Designing a minibinder against an Alteromonadales anti-sigma factor

The starting design is a helical minibinder of 89 residues that lays its fourth helix against an anti-sigma factor from Alteromonadales.

Target sequence: MTMKSFIEQTKNNELIVTFLGAMDSQGMGCSQDDIEQLAQTSVASVILDLHEVDRIDSSGIGAIVFLFKRLKLNNRSLALVGIHGQPKQLIKMLRLHYAMPVEWLNEEQANVAMPEAVNS

Starting binder sequence: MSEFDKIDELLEKGTKKGAKEALKILKKLIKKELKDHGGKLSKDTKKNLKEIDKEIDELEKEVDHTSVNDADVKTDILLLVAEFIISNN

Backbone model:
Amino acid sequence: MTMKSFIEQTKNNELIVTFLGAMDSQGMGCSQDDIEQLAQTSVASVILDLHEVDRIDSSGIGAIVFLFKRLKLNNRSLALVGIHGQPKQLIKMLRLHYAMPVEWLNEEQANVAMPEAVNS
Amino acid sequence: MSEFDKIDELLEKGTKKGAKEALKILKKLIKKELKDHGGKLSKDTKKNLKEIDKEIDELEKEVDHTSVNDADVKTDILLLVAEFIISNN
């Protein structure tokens, strides 16, 4: 029920934030302070990794948009990666991938972990 | 072809003319929603749509200023489109 996040800083002056759980009003309660801290970051870019997130609602989208606007004010960038399933459908419907970089999680990227498990 | 697809095409041009036309389309969508479905919309939805309409008016003024970056205008319009879609959710 409660969403968790893990933050890693890369060598390229990037913060990668990996979310675990649903990005909805129940899950986002613990993450509000994390979002505010990310908005104040000094790094050049923030990457939200949603590969472990299967569901997002308007509260989750609102948090992403809030973070994007705050980072943009400070000349920082935001990108989304690992987007799949229901979050993918919602992001496409909202045209959010035209406003910020989004990398979809697809079979091409997922095949790295499962090279030949399937008969073909 | 949806009206959102038309907005996407106009914004891909990267011009102030395209941005103005995209804003006109979004403004028409908001007015149509308020006119056609106003009685069925919640108070919160009506309030959000009216706020988006105000933001469009402000952005239209910004587009006319030569100091405004076209990429920033595109991003702002796309965020307004997202806010409109969410408000009807």

On binder helix 4, T75, L78, L79, I85 and I86 cover a largely nonpolar surface made of target I61, F68, M93, L94, Y98 and A99. Salt bridges flank this patch: binder D72 and D76 pair with target K72, and binder E83 with target K69. From helix 1, binder F4, D5 and D8 meet R95 in a target loop.

Nothing here was tested at the bench: all structures and binding effects are computed. Each candidate carries substitutions in the binder and is compared with the parent, the best design so far.

1. F4M, L78F and L79Y together are predicted to weaken binding greatly. In the parent, binder L78 rests on target Y98 and A99, and binder L79 on target F68 and K69. Two larger rings may crowd this surface, but the candidate has no reliable pose in which to check.

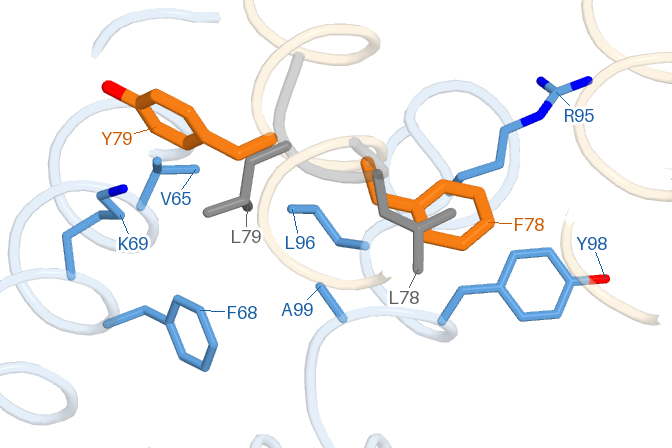
L79Y and L78F near target F68, K69, Y98 and A99, with old side chains in gray, new ones in orange and target residues in blue. These views use one predicted model apiece and draw its polar contacts as dashes; the text counts only contacts that most of the models share.

2. With F4Y, D72A and A82D, the predicted effect is strongly negative, and no dependable pose emerges. D72A removes a partner for target K72, while A82D puts a charge beside target L94 and L96, where shedding water would probably be costly.

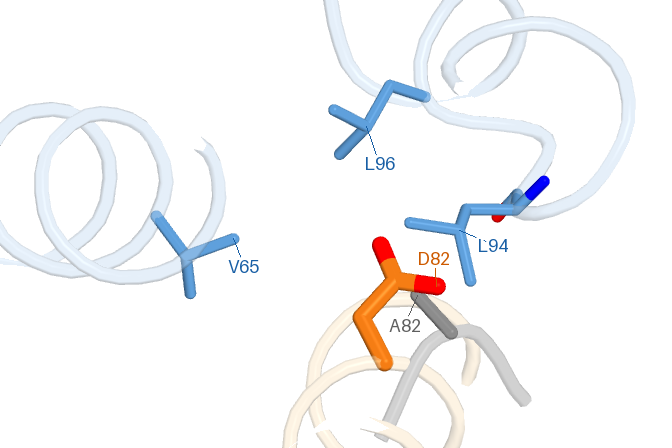
A82D beside target V65, L94 and L96.

3. The combination of F4T, L79E and I86M comes out far behind in the prediction. Its placement is uncertain. A carboxylate may be a poor replacement for leucine against target F68, though the parent's packing on target R95, I61 and L94 is also at stake.

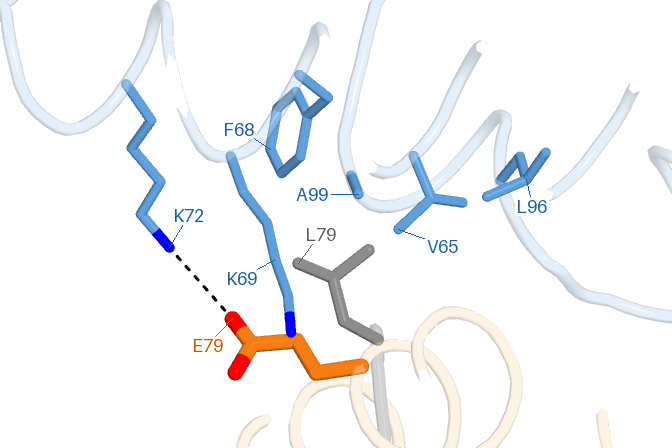
L79E with target V65, F68 and K69.

4. D76W, L78E and A82G are expected to hurt badly, and the model cannot place the binder with confidence. The candidate gives up an acid that paired with target K72, sets a charge where leucine met target Y98 and A99, and puts flexible glycine in a helix. Any of these could contribute.

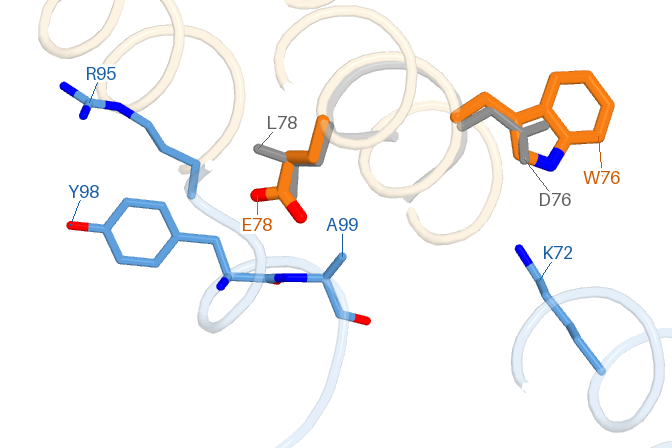
L78E and D76W laid onto the parent's pose, near target K72, Y98 and A99.

5. I85L is predicted to be neutral. Leucine still lies against target L94 but leaves M93, and binder D72 trades its salt bridge with target K72 for a backbone hydrogen bond. Position 85 seems to tolerate this change of shape, and the parent stays.

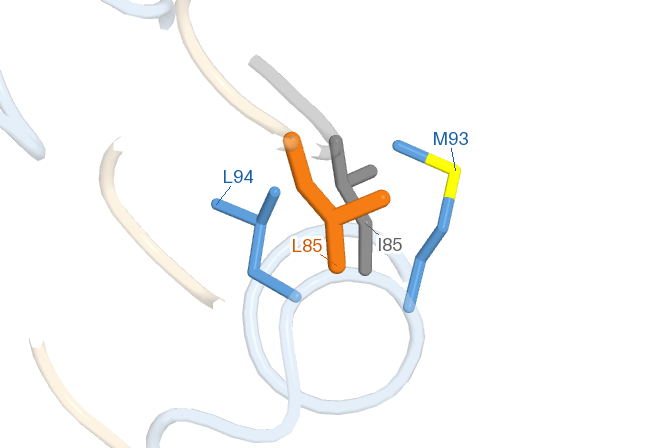
I85L next to target M93 and L94.

6. D5W with L78M is predicted to be highly deleterious. Tryptophan cannot keep the aspartate's salt bridge to target R95, and methionine is a more flexible partner for target Y98 and A99. With no trustworthy pose, the cause remains open.

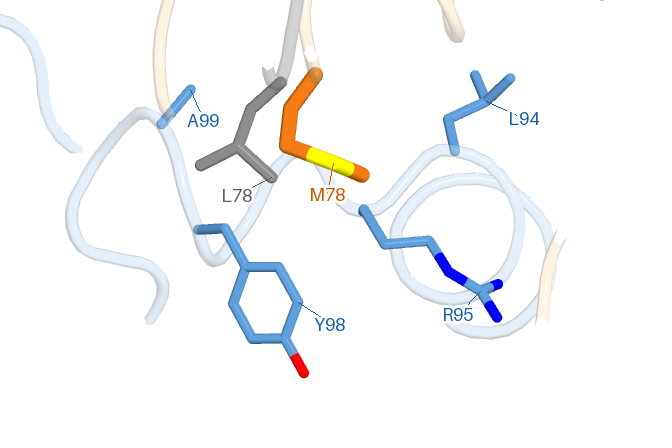
L78M near target R95, Y98 and A99.

7. A82T is predicted to strengthen binding. Alanine only grazes target L94 and L96, whereas threonine packs against both and hydrogen-bonds to the backbone of target L94 and R95. Binder I85 also shifts from target M93 to R95. The slightly larger side chain probably fills spare room while its hydroxyl finds partners. This candidate becomes the parent.

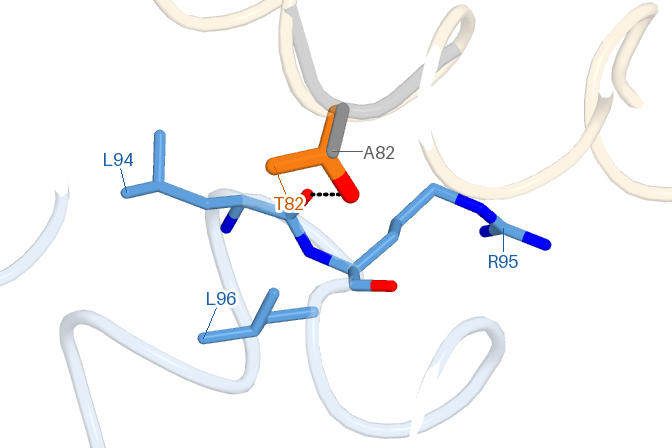
A82T with target L94, R95 and L96, the old binder laid onto the new pose.

8. For E83K, the predicted effect is large and negative. The parent's glutamate pairs with target K69, so lysine likely turns attraction into repulsion. This single substitution is enough to leave the binder without a convincing pose.

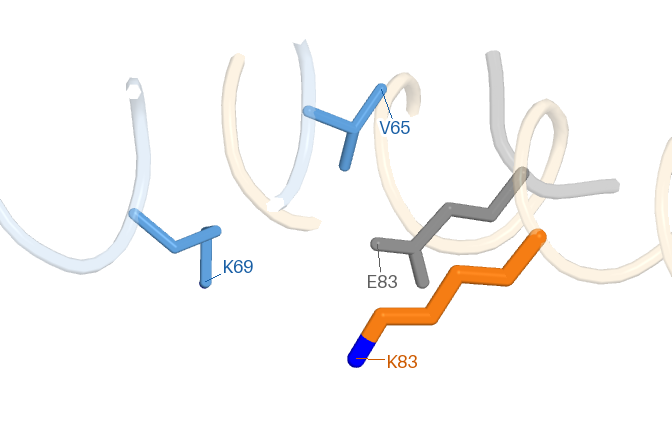
E83K near target V65 and K69.

9. D72E comes out behind in the prediction. The aspartate lies against target K72 and forms a salt bridge with it, but glutamate scarcely reaches that lysine. The charge is unchanged, so the extra methylene presumably misplaces the carboxylate.

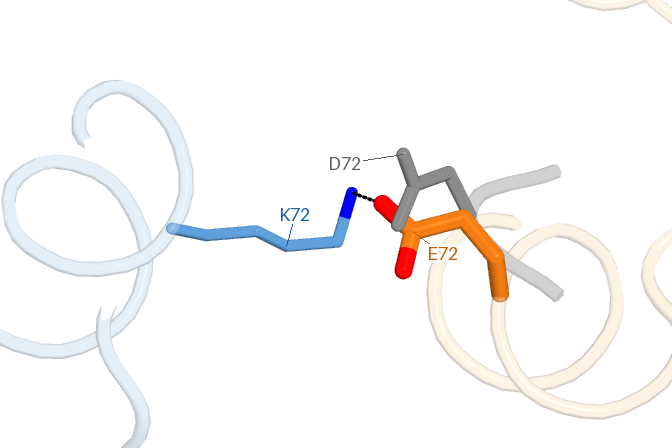
D72E and target K72.

10. E12A with T82I is expected to make little difference, so the parent is kept. Position 12 has no lasting target contact either way. Isoleucine loses threonine's backbone hydrogen bonds but still packs on target L94 and L96, while nearby contacts rearrange. Filling this space may matter as much as hydrogen bonding.

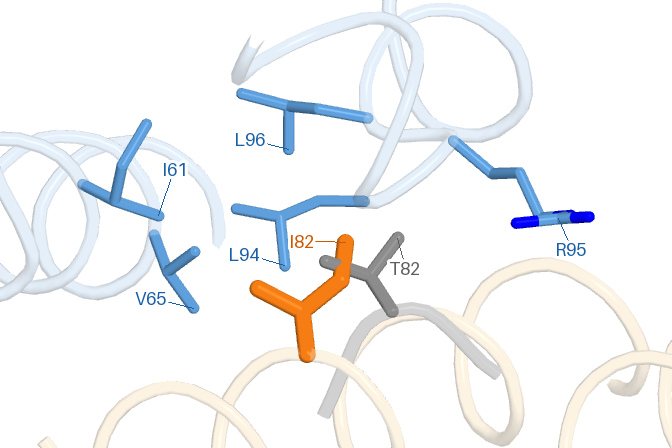
T82I beside target L94, R95 and L96.

11. D5E, D8G and L78V are predicted to weaken binding. Valine touches target R95 and L96 as well as Y98 and A99, and binder E12 and K74 now reach target Y98. However, positions 5 and 8 lose their salt bridges to target R95, and binder T82 loses its backbone hydrogen bonds. The new contacts apparently fail to compensate.

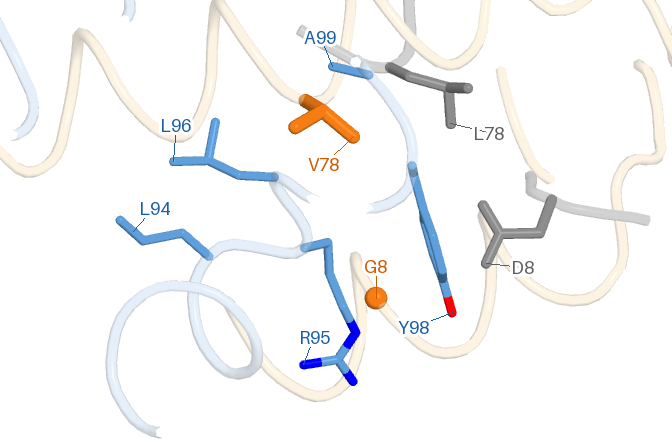
L78V and D8G with target R95, L96, Y98 and A99.

12. The pair F4Y and D8Q is expected to hurt. Tyrosine drifts off target R95, and glutamine touches that arginine without the charge for a salt bridge. Binder T82 also loses its hydrogen bonds and its contact with target L96, suggesting a looser hold on the whole loop region.

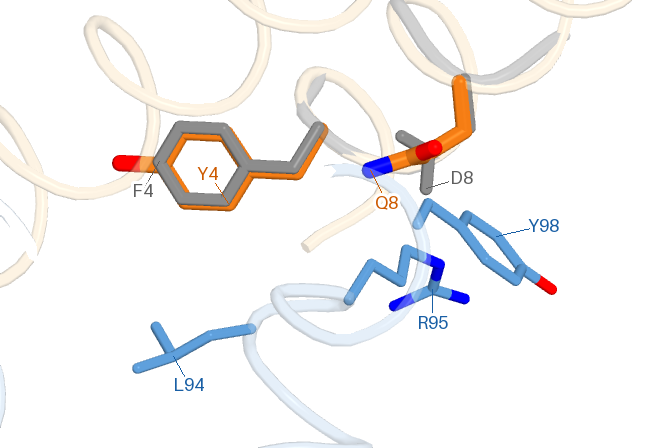
D8Q and F4Y near target R95 and Y98, the old binder laid onto the new pose.

13. D72Y with L79I is predicted to be severely deleterious. The binder takes a different pose in which neither position stays in contact. Gone are the salt bridge from position 72 to target K72 and the leucine's packing on target V65, F68, K69 and A99. Either substitution might drive the move.

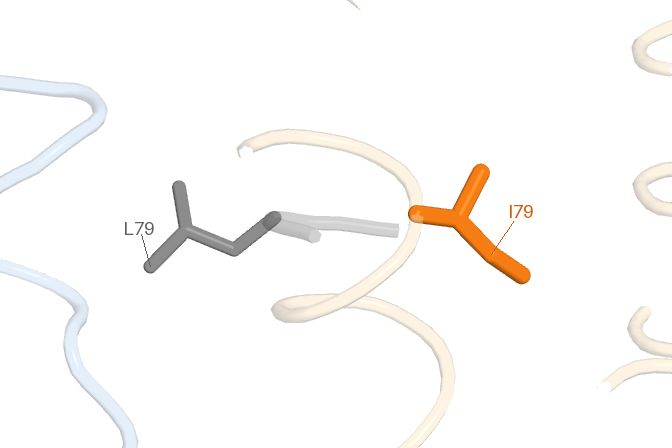
L79I, with the old binder laid onto the new pose and no target residue close enough to draw.

14. D8M and D72E fall far behind in the prediction, with no settled pose. D72E was already unfavorable alone, so the further drop plausibly reflects methionine's inability to form a salt bridge with target R95.

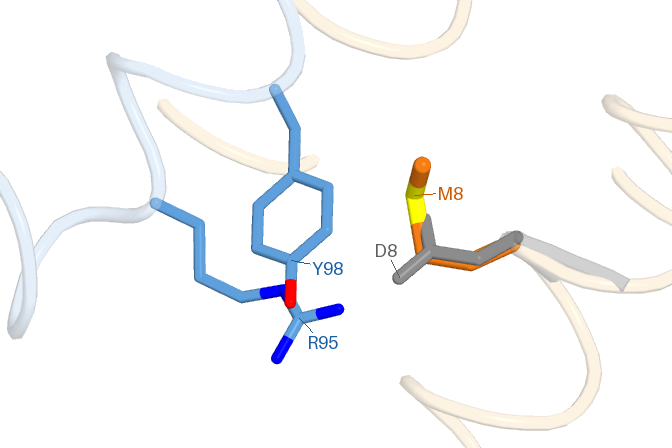
D8M laid onto the parent's pose, near target R95 and Y98.

15. E9K with L78Y is predicted to strengthen binding greatly. Tyrosine keeps the leucine's contacts with target Y98 and A99 and extends to R95, offering a broad ring for the arginine to lie against. Binder T75 and I86 gain target A99 and S58, although binder F4 and T82 lose their links to target R95. Position 9 has no steady contact, which points to the tyrosine, but its charge reversal is not tested separately. Both substitutions pass into the new parent.

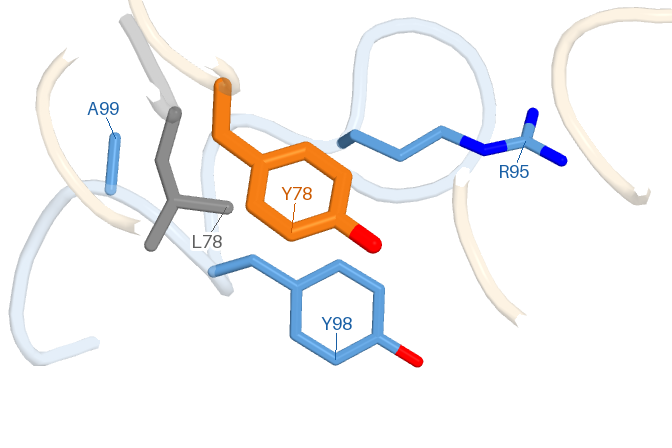
L78Y against target R95, Y98 and A99.

16. The predicted effect of D5M, Y78L and L79R is sharply negative, and the pose is unreliable. The candidate removes both an acid and the ring that met target R95. It also puts a positive charge near target K69, where leucine had packed, so there are several plausible causes.

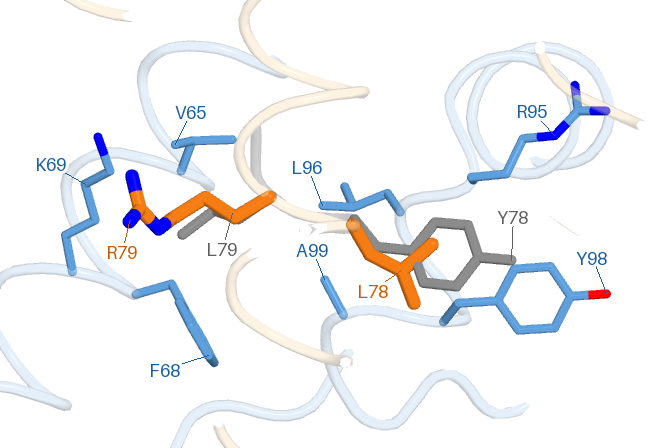
L79R and Y78L laid onto the parent's pose, near target F68, K69, R95 and Y98.

17. D8V with I85A is expected to hurt a great deal. Valine touches target Y98 instead of pairing with R95, and alanine still meets target L94 with a smaller surface. Binder Y78, T82 and I86 lose packing on target R95, L94 and S58 respectively, so the fit appears to loosen along helix 4.

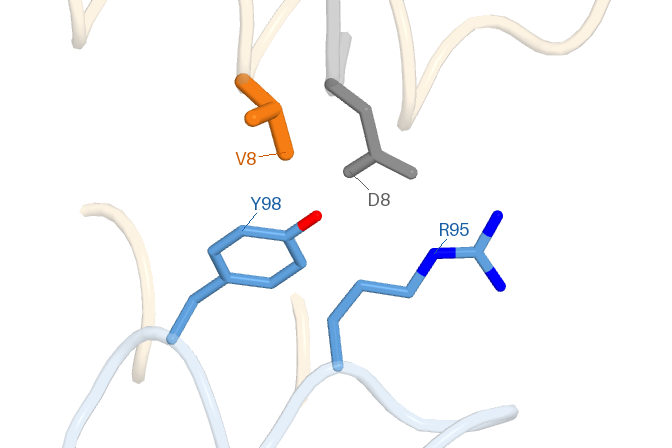
D8V near target R95 and Y98.

18. D44A, T45N and I85Q come out ahead in the prediction. Positions 44 and 45, on helix 3, have no steady target contact before or after. Glutamine keeps the packing on target L94 and adds hydrogen bonds to the backbone of M93 and L94, while binder T82 gains one to the backbone of target L96. The amide is the likeliest source of the gain, though it is not tested alone. All three substitutions are kept.

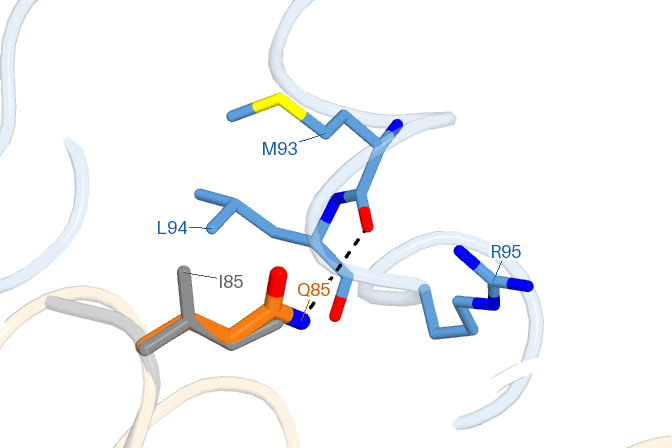
I85Q with target M93, L94 and R95.

This last candidate is the best overall. It carries E9K, D44A, T45N, L78Y, A82T and I85Q, has a confidently modelled interface, and is predicted to bind far better than the start.

Final binder sequence: MSEFDKIDKLLEKGTKKGAKEALKILKKLIKKELKDHGGKLSKANKKNLKEIDKEIDELEKEVDHTSVNDADVKTDIYLLVTEFQISNN

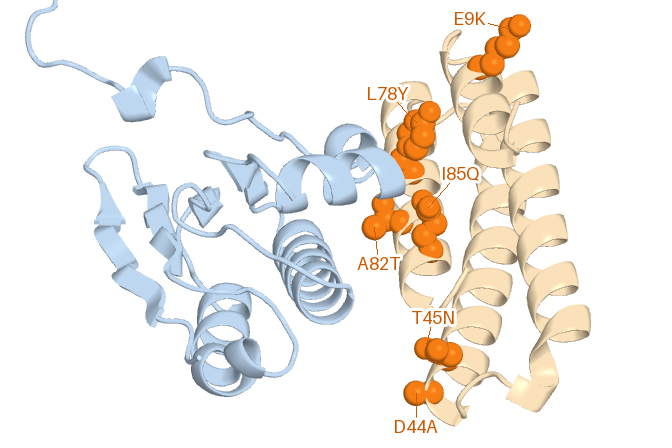
The final complex, with the target in pale blue, the binder in pale orange and side chains that differ from the start as orange spheres.

For this target, the predictions favor a helix with nonpolar packing at its center and hydrogen bonds to the backbone around the target's R95 loop. At binder position 78 they favor tyrosine across target R95, Y98 and A99. Binder L79 covers target V65, F68 and K69, and binder I86 covers target S58, I61 and L94. Position 82 suits a compact, branched side chain such as threonine against target L94 and L96, and position 85 suits glutamine, which can both pack and reach the target backbone.

Around this center the predictions favor acids facing the target's basic residues: binder D5 and D8 for target R95, binder D76 for target K72, and binder E83 for target K69, which binder E55 also reaches in the final model. The clearest things to avoid, each tested alone, are lysine at binder position 83 and lengthening binder D72 to glutamate. Replacing binder D5, D8 or L79, or putting a charge at 78 or 82, also looks unfavorable, although that evidence comes only from combined substitutions.